Q: The target is a STAS domain-containing protein from Actinomycetes, possibly just one domain of it: MTIAITTFDCGGARIRAHCRHLATVVSIWGEIDSDNVERVGEYLRRFILGNSPVVLDMSGVTEFTLAGVPLLSMFDDGCNAAGVEWTLVPSEAVSAMVGDVFPANHSVHEALRDLADAIDNRRQLVLPLIKKSA

The starting binder is a nanobody: QVQLVESGGGLVQAGGSLRLSCAASGFTGRVWRMEWYRQAPGKEREGVASINIKGHGTRYADSVKGRFTISRDNAKNTVYLQMNSLKPEDTAVYYCNVLAILSEYSAGGYWGQGTQVTVSA

Predicted complex (target, then binder):
Amino acid sequence: MTIAITTFDCGGARIRAHCRHLATVVSIWGEIDSDNVERVGEYLRRFILGNSPVVLDMSGVTEFTLAGVPLLSMFDDGCNAAGVEWTLVPSEAVSAMVGDVFPANHSVHEALRDLADAIDNRRQLVLPLIKKSA
Amino acid sequence: QVQLVESGGGLVQAGGSLRLSCAASGFTGRVWRMEWYRQAPGKEREGVASINIKGHGTRYADSVKGRFTISRDNAKNTVYLQMNSLKPEDTAVYYCNVLAILSEYSAGGYWGQGTQVTVSA
Repeated sequence: MTIAITTFDCGGARIRAHCRHLATVVSIWGEIDSDNVERVGEYLRRFILGNSPVVLDMSGVTEFTLAGVPLLSMFDDGCNAAGVEWTLVPSEAVSAMVGDVFPANHSVHEALRDLADAIDNRRQLVLPLIKKSA
Repeated sequence: QVQLVESGGGLVQAGGSLRLSCAASGFTGRVWRMEWYRQAPGKEREGVASINIKGHGTRYADSVKGRFTISRDNAKNTVYLQMNSLKPEDTAVYYCNVLAILSEYSAGGYWGQGTQVTVSA
């Protein structure tokens, strides 16, 4: 069975999700504005419920108006409430609008490495109590 | 209705200080980012300083770094601009700009009326 990476069309934007070992990478390309922000947001909600960490890759977003800010605010609030870890990979357009409000990385590869390091650090806080006492 | 009330402008001698305030009211949502802009006679409006919803992530124009400090009081939805070591080239109308999340998928930007800052030699 082929796990198809289906591109979801949200008007001026396209979205693709790719499940990786440590995280789901959700990539968005194109434009996010008041015309499509709701469709993009409703699609993104599925990843809040998935229990896997999320890398929200917006490096391909060429236009990101103020209307896109509520989208990221909703996603952050949802992830925090559900205990889902996430990080942003912004484009210049996205960075100009959101600045440093959200945890961000320069690339998907950096984001995945940082997630791996965070998981390993939490395990090291527990492992001395279990592993070394054996 | 959304209101932005700027205050603290005035006339000051070079080397002096002023503290500007911008109070935002009438929002039903969250104030995302608060910024100060200025416009000198015959020039385009330029960004001066900004601060995000978390009260950090401050940014400054190169011309004011080290002299101006932006801060905010989230409980009052108020942003401040402490202006020290003022120079005649700081003379301008200073504007407050507020970016707010109004609802789940809606946001807006709002401008104040401006406050005059005049720095005499």

Where does it sit?

A: On a mostly helical surface. The binder's CDR3 loop covers target L66, V69 and P70 and reaches the stretch from V37 to R45. In CDR1, binder R30 pairs with target D77, while W32 rests against target V69, V98, V101 and F102. CDR2 meets target V101. Numbering runs sequentially along each chain, not by an antibody scheme. All the structures and binding outcomes here are computed, not measured.

Q: Binder Y105, in CDR3, lies against target V37, E38 and G41 and hydrogen-bonds to E42 and R45. What would you expect Y105W to do to binding, if anything?

A: Probably strengthen it, according to the prediction, so this variant becomes the template, the design that further mutations build on. W105 gives up those hydrogen bonds but extends its packing to target E42, P70, L71 and M74. The larger ring likely gains by covering more nonpolar surface.

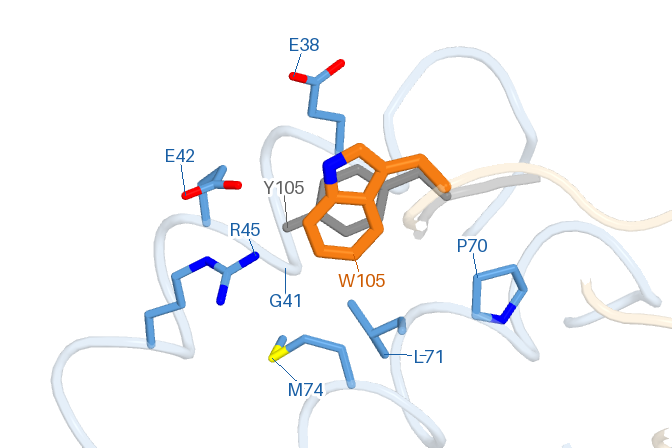
Y105W, with the old side chain gray, the new one orange, and target residues including E42, R45, P70 and M74 blue. Dashes in these pictures mark polar contacts in a single prediction; a bond that most other predictions lack is treated as absent in the text.

Q: In this template, N52 of CDR2 touches target V101 and hydrogen-bonds to D100. What's the verdict on N52D?

A: Neutral. Predicted binding is about the same, and the template stays. D52 still touches V101 but puts a negative charge near D100, while binder W105 gains a hydrogen bond to target E42. These effects may offset each other.

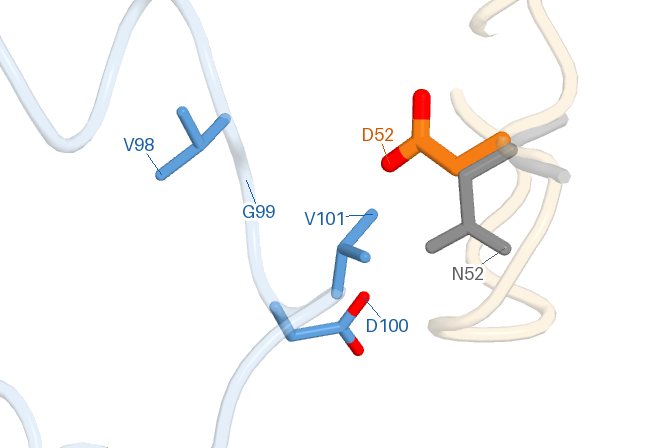
N52D beside target V98, G99, D100 and V101.

Q: Take N52 again, along with binder S106, which only grazes target P70. How does binding shift, if at all, with N52W+S106T?

A: It shifts upward in the prediction, and both mutations enter the template. W52 lies across target M97, V98, G99 and V101 and hydrogen-bonds to the M97 backbone. The backbones of binder H56 and G57 also gain bonds to target D100. Since T106 still only grazes P70, the tryptophan seems the likelier cause, though this variant doesn't separate them.

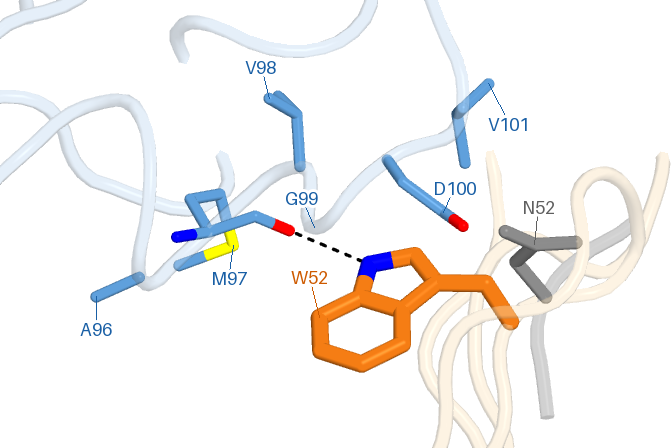
N52W beside the target stretch from A96 to V101.

Q: Binder G55 has little contact with target D100, while W105 spans the patch that includes target V37, P70 and M74. What should G55S+W105L do to binding?

A: Probably weaken it, the models say, so neither is kept. S55 hydrogen-bonds to D100 and touches V101, but L105 packs only against E38. Binder H56 and G57 lose their bonds to D100, and binder R33 loses its bond to the target M97 backbone. Either mutation could be responsible.

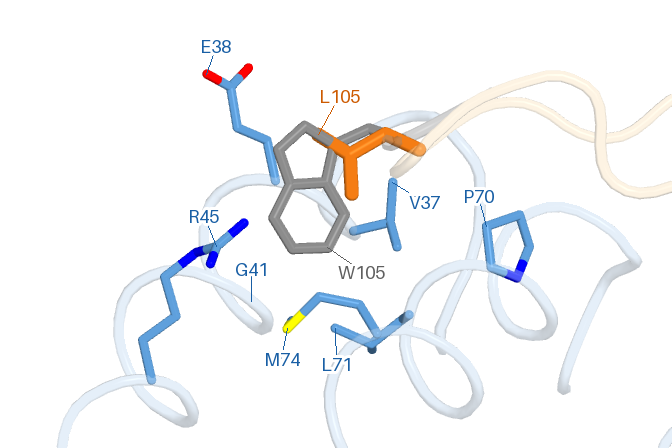
W105L among target V37, E38, G41, P70 and M74.

Q: Binder E104 forms a salt bridge with target R45, close to the like-charged E42, and binder G109 skims target L66. What's the verdict on E104D+G109D?

A: Unfavourable, with weaker predicted binding. D104 loses the salt bridge, D109 settles against L66, and binder W105 loses contact with target P70. Aspartate may be too short to reach R45, but the two mutations can't be judged separately here.

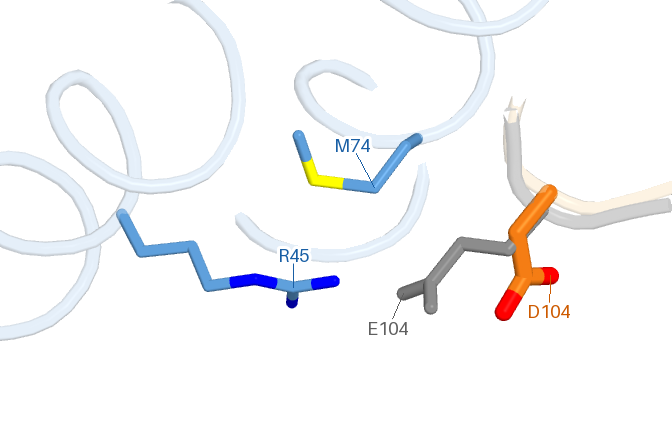
E104D near target R45 and M74.

Q: K54, in the template's CDR2, pairs with target D76 and leans on V101. How does binding shift with K54R?

A: Predicted binding shifts upward, and R54 joins the template. It has the same partners as lysine, so the contacts don't explain the gain. Arginine's broad, flat charged group may simply fit them better.

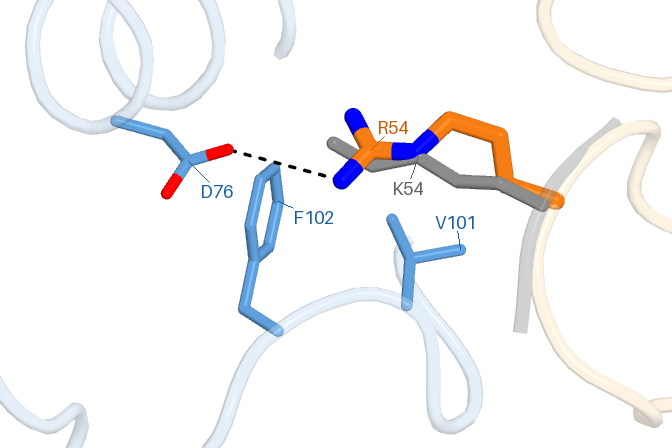
K54R beside target D76, V101 and F102.

Q: Binder A100, in CDR3, has no lasting contact with the target. What would you expect from A100L?

A: Much weaker predicted binding, so alanine stays. L100 makes no lasting contact either. Binder R54 picks up target S73 and D77, but the bonds from binder R33 to target M97 and from binder H56 to target D100 disappear. The extra bulk may disturb the binder's own packing and so alter its fit.

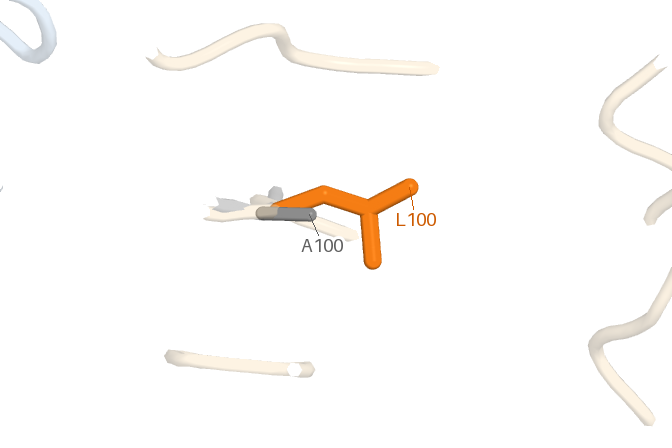
A100L, with no target residue near enough to be drawn.

Q: Binder G108 just brushes target L66. What's the verdict on G108S?

A: Strongly unfavourable, with far weaker modelled binding. S108 adds nothing at L66, and binder R33 loses its bonds to the backbone of target A96 and M97. CDR3 may need glycine's small size or backbone freedom here.

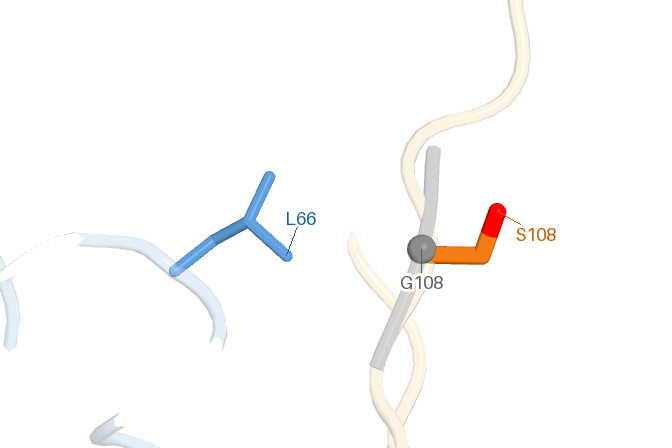
G108S near target L66.

Q: Its neighbour G109 also makes only faint contact with target L66. Does binding shift with G109S?

A: It doesn't shift appreciably in the prediction, and the template keeps glycine. S109 touches L66 just as faintly, which suggests that a small side chain has room here but little to do.

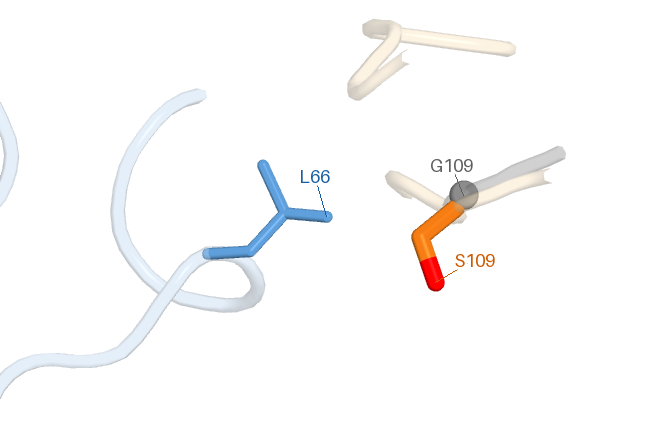
G109S near target L66.

Q: The template's W105 now covers target V37, E38, G41, E42, P70 and M74, with a hydrogen bond to E42. What would the reversal, W105Y, do?

A: It is predicted to weaken binding greatly, so W105 stays. Y105 hydrogen-bonds to E42 and R45 but no longer packs against E42 or P70. New contacts from binder R59 to target S95 and from binder E104 to target M74 don't compensate. This patch seems to reward broad packing over extra hydrogen bonds, which must compete with water.

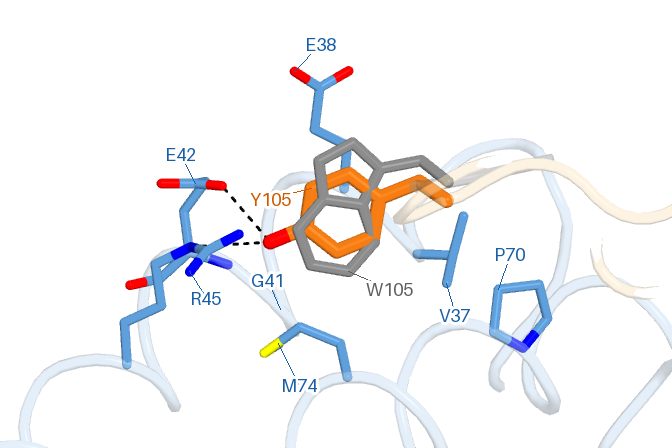
W105Y among target V37, E42, R45, P70 and M74.

Q: Binder W52 lies over target M97, V98, G99 and V101 and bonds to the M97 backbone. What's the verdict on W52L?

A: Unfavourable, with a large predicted loss. L52 retains only V101. Leucine has neither the wide ring nor a side-chain hydrogen-bond donor, so being hydrophobic is apparently not enough.

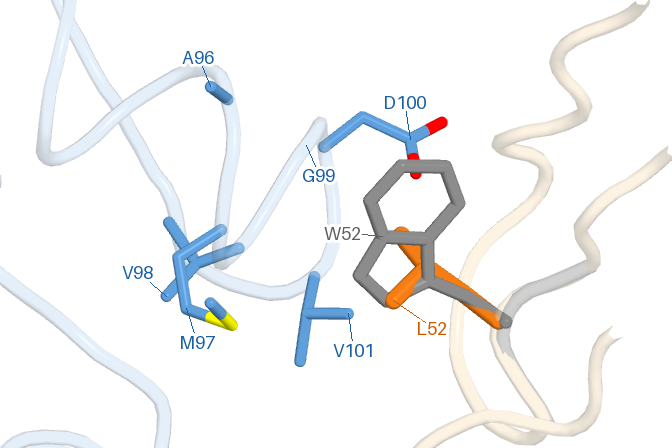
W52L beside the target stretch from A96 to V101.

Q: Starting from those same W52 contacts, how does binding shift with W52Y?

A: Sharply downward in the prediction, so W52 remains. Y52 touches V98 and V101 but misses M97 and G99. Binder R54 gains a salt bridge to target D77, yet binder W32, R33 and H56 lose hydrogen bonds. Together with leucine, this suggests that tryptophan's particular shape and ring NH matter.

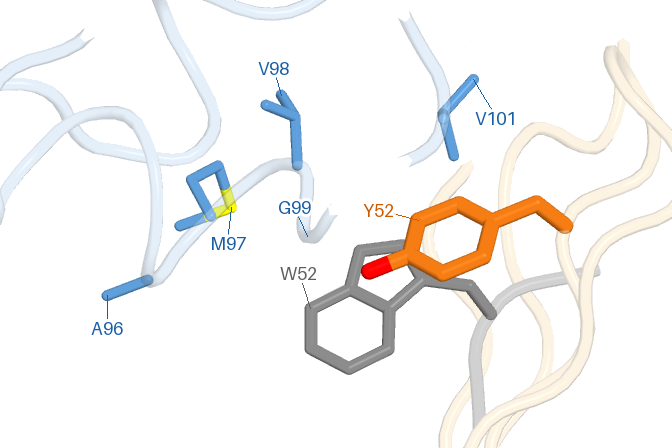
W52Y beside target M97, V98, G99 and V101.

Q: Binder R54 has its salt bridge to target D76 and its contact with V101. What would you expect R54S to do?

A: Probably weaken binding, going by the models, and it isn't kept. S54 hydrogen-bonds to target D100 and binder I53 takes up contact with V101, but the salt bridge goes, as do bonds from binder R33 and H56. Reaching D76 likely takes a long, positive side chain.

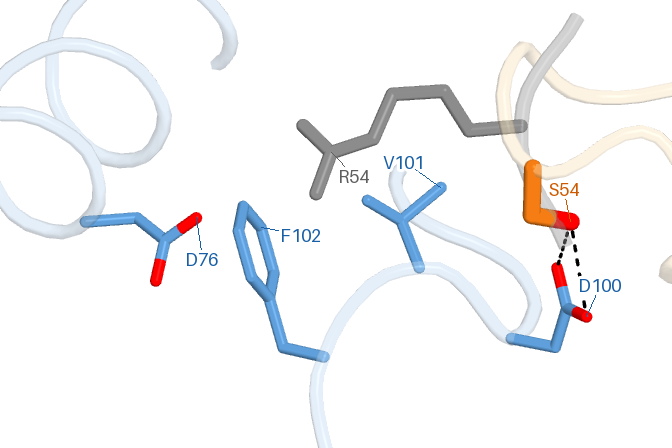
R54S among target D76, D100, V101 and F102.

Q: Back at binder G108, with its slight touch on target L66, what's the verdict on G108N?

A: Unfavourable, with weaker computed binding. N108 hardly engages L66, while binder R33 loses its bond to target M97 and binder H56 its bond to target D100. As with serine, adding a side chain seems to unsettle the interface indirectly, and glycine stays.

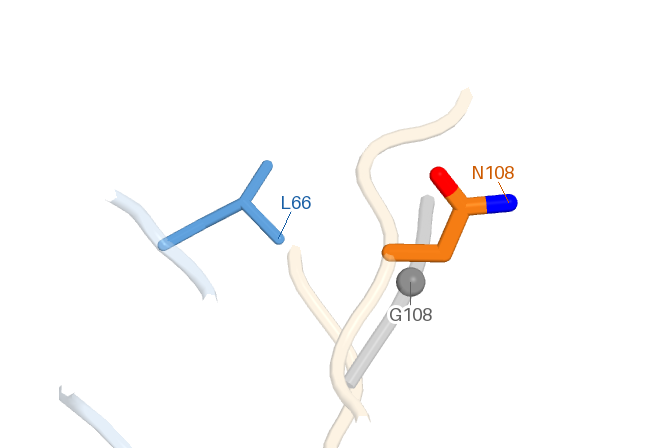
G108N near target L66.

Q: Binder I101 sits against target V69 and P70, and binder E104 pairs with target R45. How does binding shift with I101R+E104Q?

A: Far downward in the prediction, so the template is unchanged. The binder can't be placed reliably, leaving no new contacts to interpret. Putting a charge on a nonpolar patch and removing a salt bridge are both plausible causes.

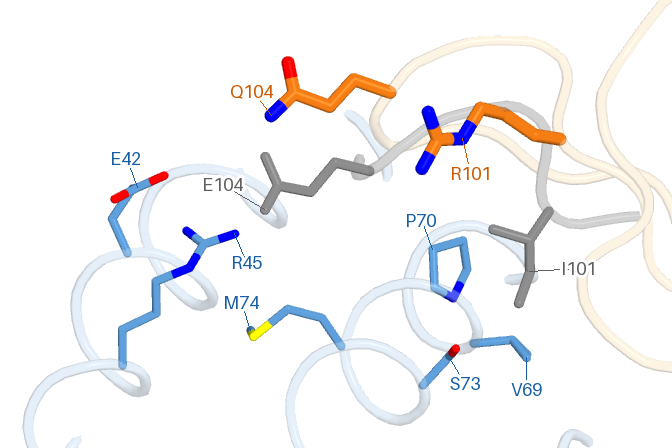
I101R+E104Q with target E42, R45, V69 and P70.

Q: Binder G55 scarcely meets target D100. What would G55S do on its own?

A: It is predicted to weaken binding, so glycine is retained. S55 bonds to D100 and touches V101, and binder R59 gains a bond to target S95, but the binder's H56 backbone lets go of D100. Serine may compete for D100 or reshape the turn. The loss with G55S+W105L therefore can't be assigned to leucine alone.

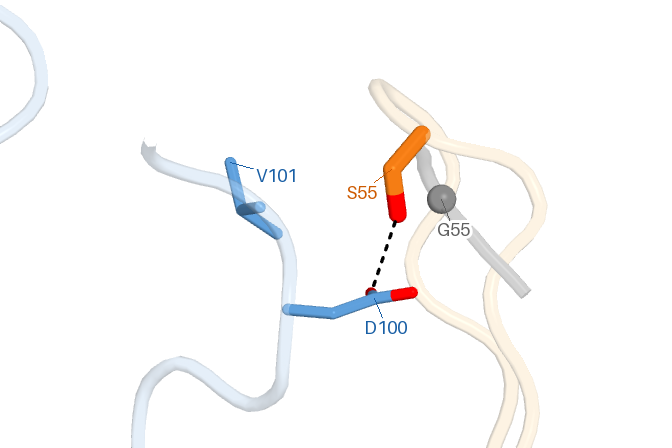
G55S beside target D100 and V101.

Q: Which design comes out best overall?

A: The one carrying N52W+K54R+Y105W+S106T. Its interface is modelled with confidence, and its predicted binding is far better than the starting binder's. Its sequence is: QVQLVESGGGLVQAGGSLRLSCAASGFTGRVWRMEWYRQAPGKEREGVASIWIRGHGTRYADSVKGRFTISRDNAKNTVYLQMNSLKPEDTAVYYCNVLAILSEWTAGGYWGQGTQVTVSA

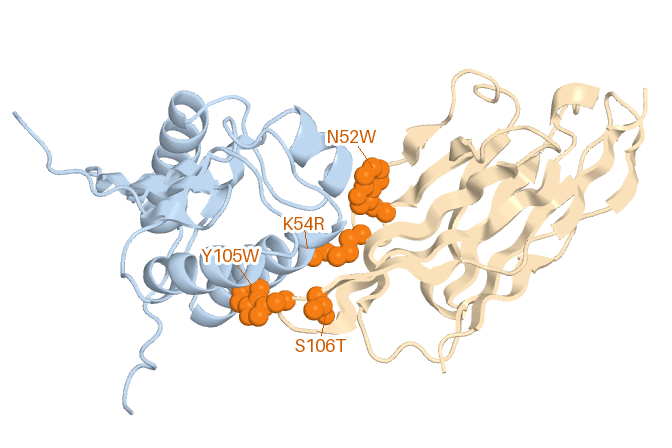
The final complex, with the target pale blue, the binder pale orange and the mutated side chains as orange spheres.

Q: So what does this target want from a binder?

A: The predictions favour tryptophan at binder positions 52 and 105, one over target M97 to V101 and the other spanning from V37 and E42 to P70 and M74. At position 54, facing target D76, they prefer arginine to lysine or serine.

The modelled interface also rests on binder W32, L99, I101 and A107 against nonpolar target surface, on binder R30 and E104 pairing with target D77 and R45, and on binder R33 bonding to the target backbone. None of these is varied alone, nor is T106, so their individual worth is less certain.

The predictions disfavour smaller replacements for the tryptophans at 52 and 105, changing I101 and E104 together to arginine and glutamine, and added bulk at binder G55, A100 or G108, although G109 tolerates serine. A residue that hardly meets the target can still matter, probably by holding its loop in shape.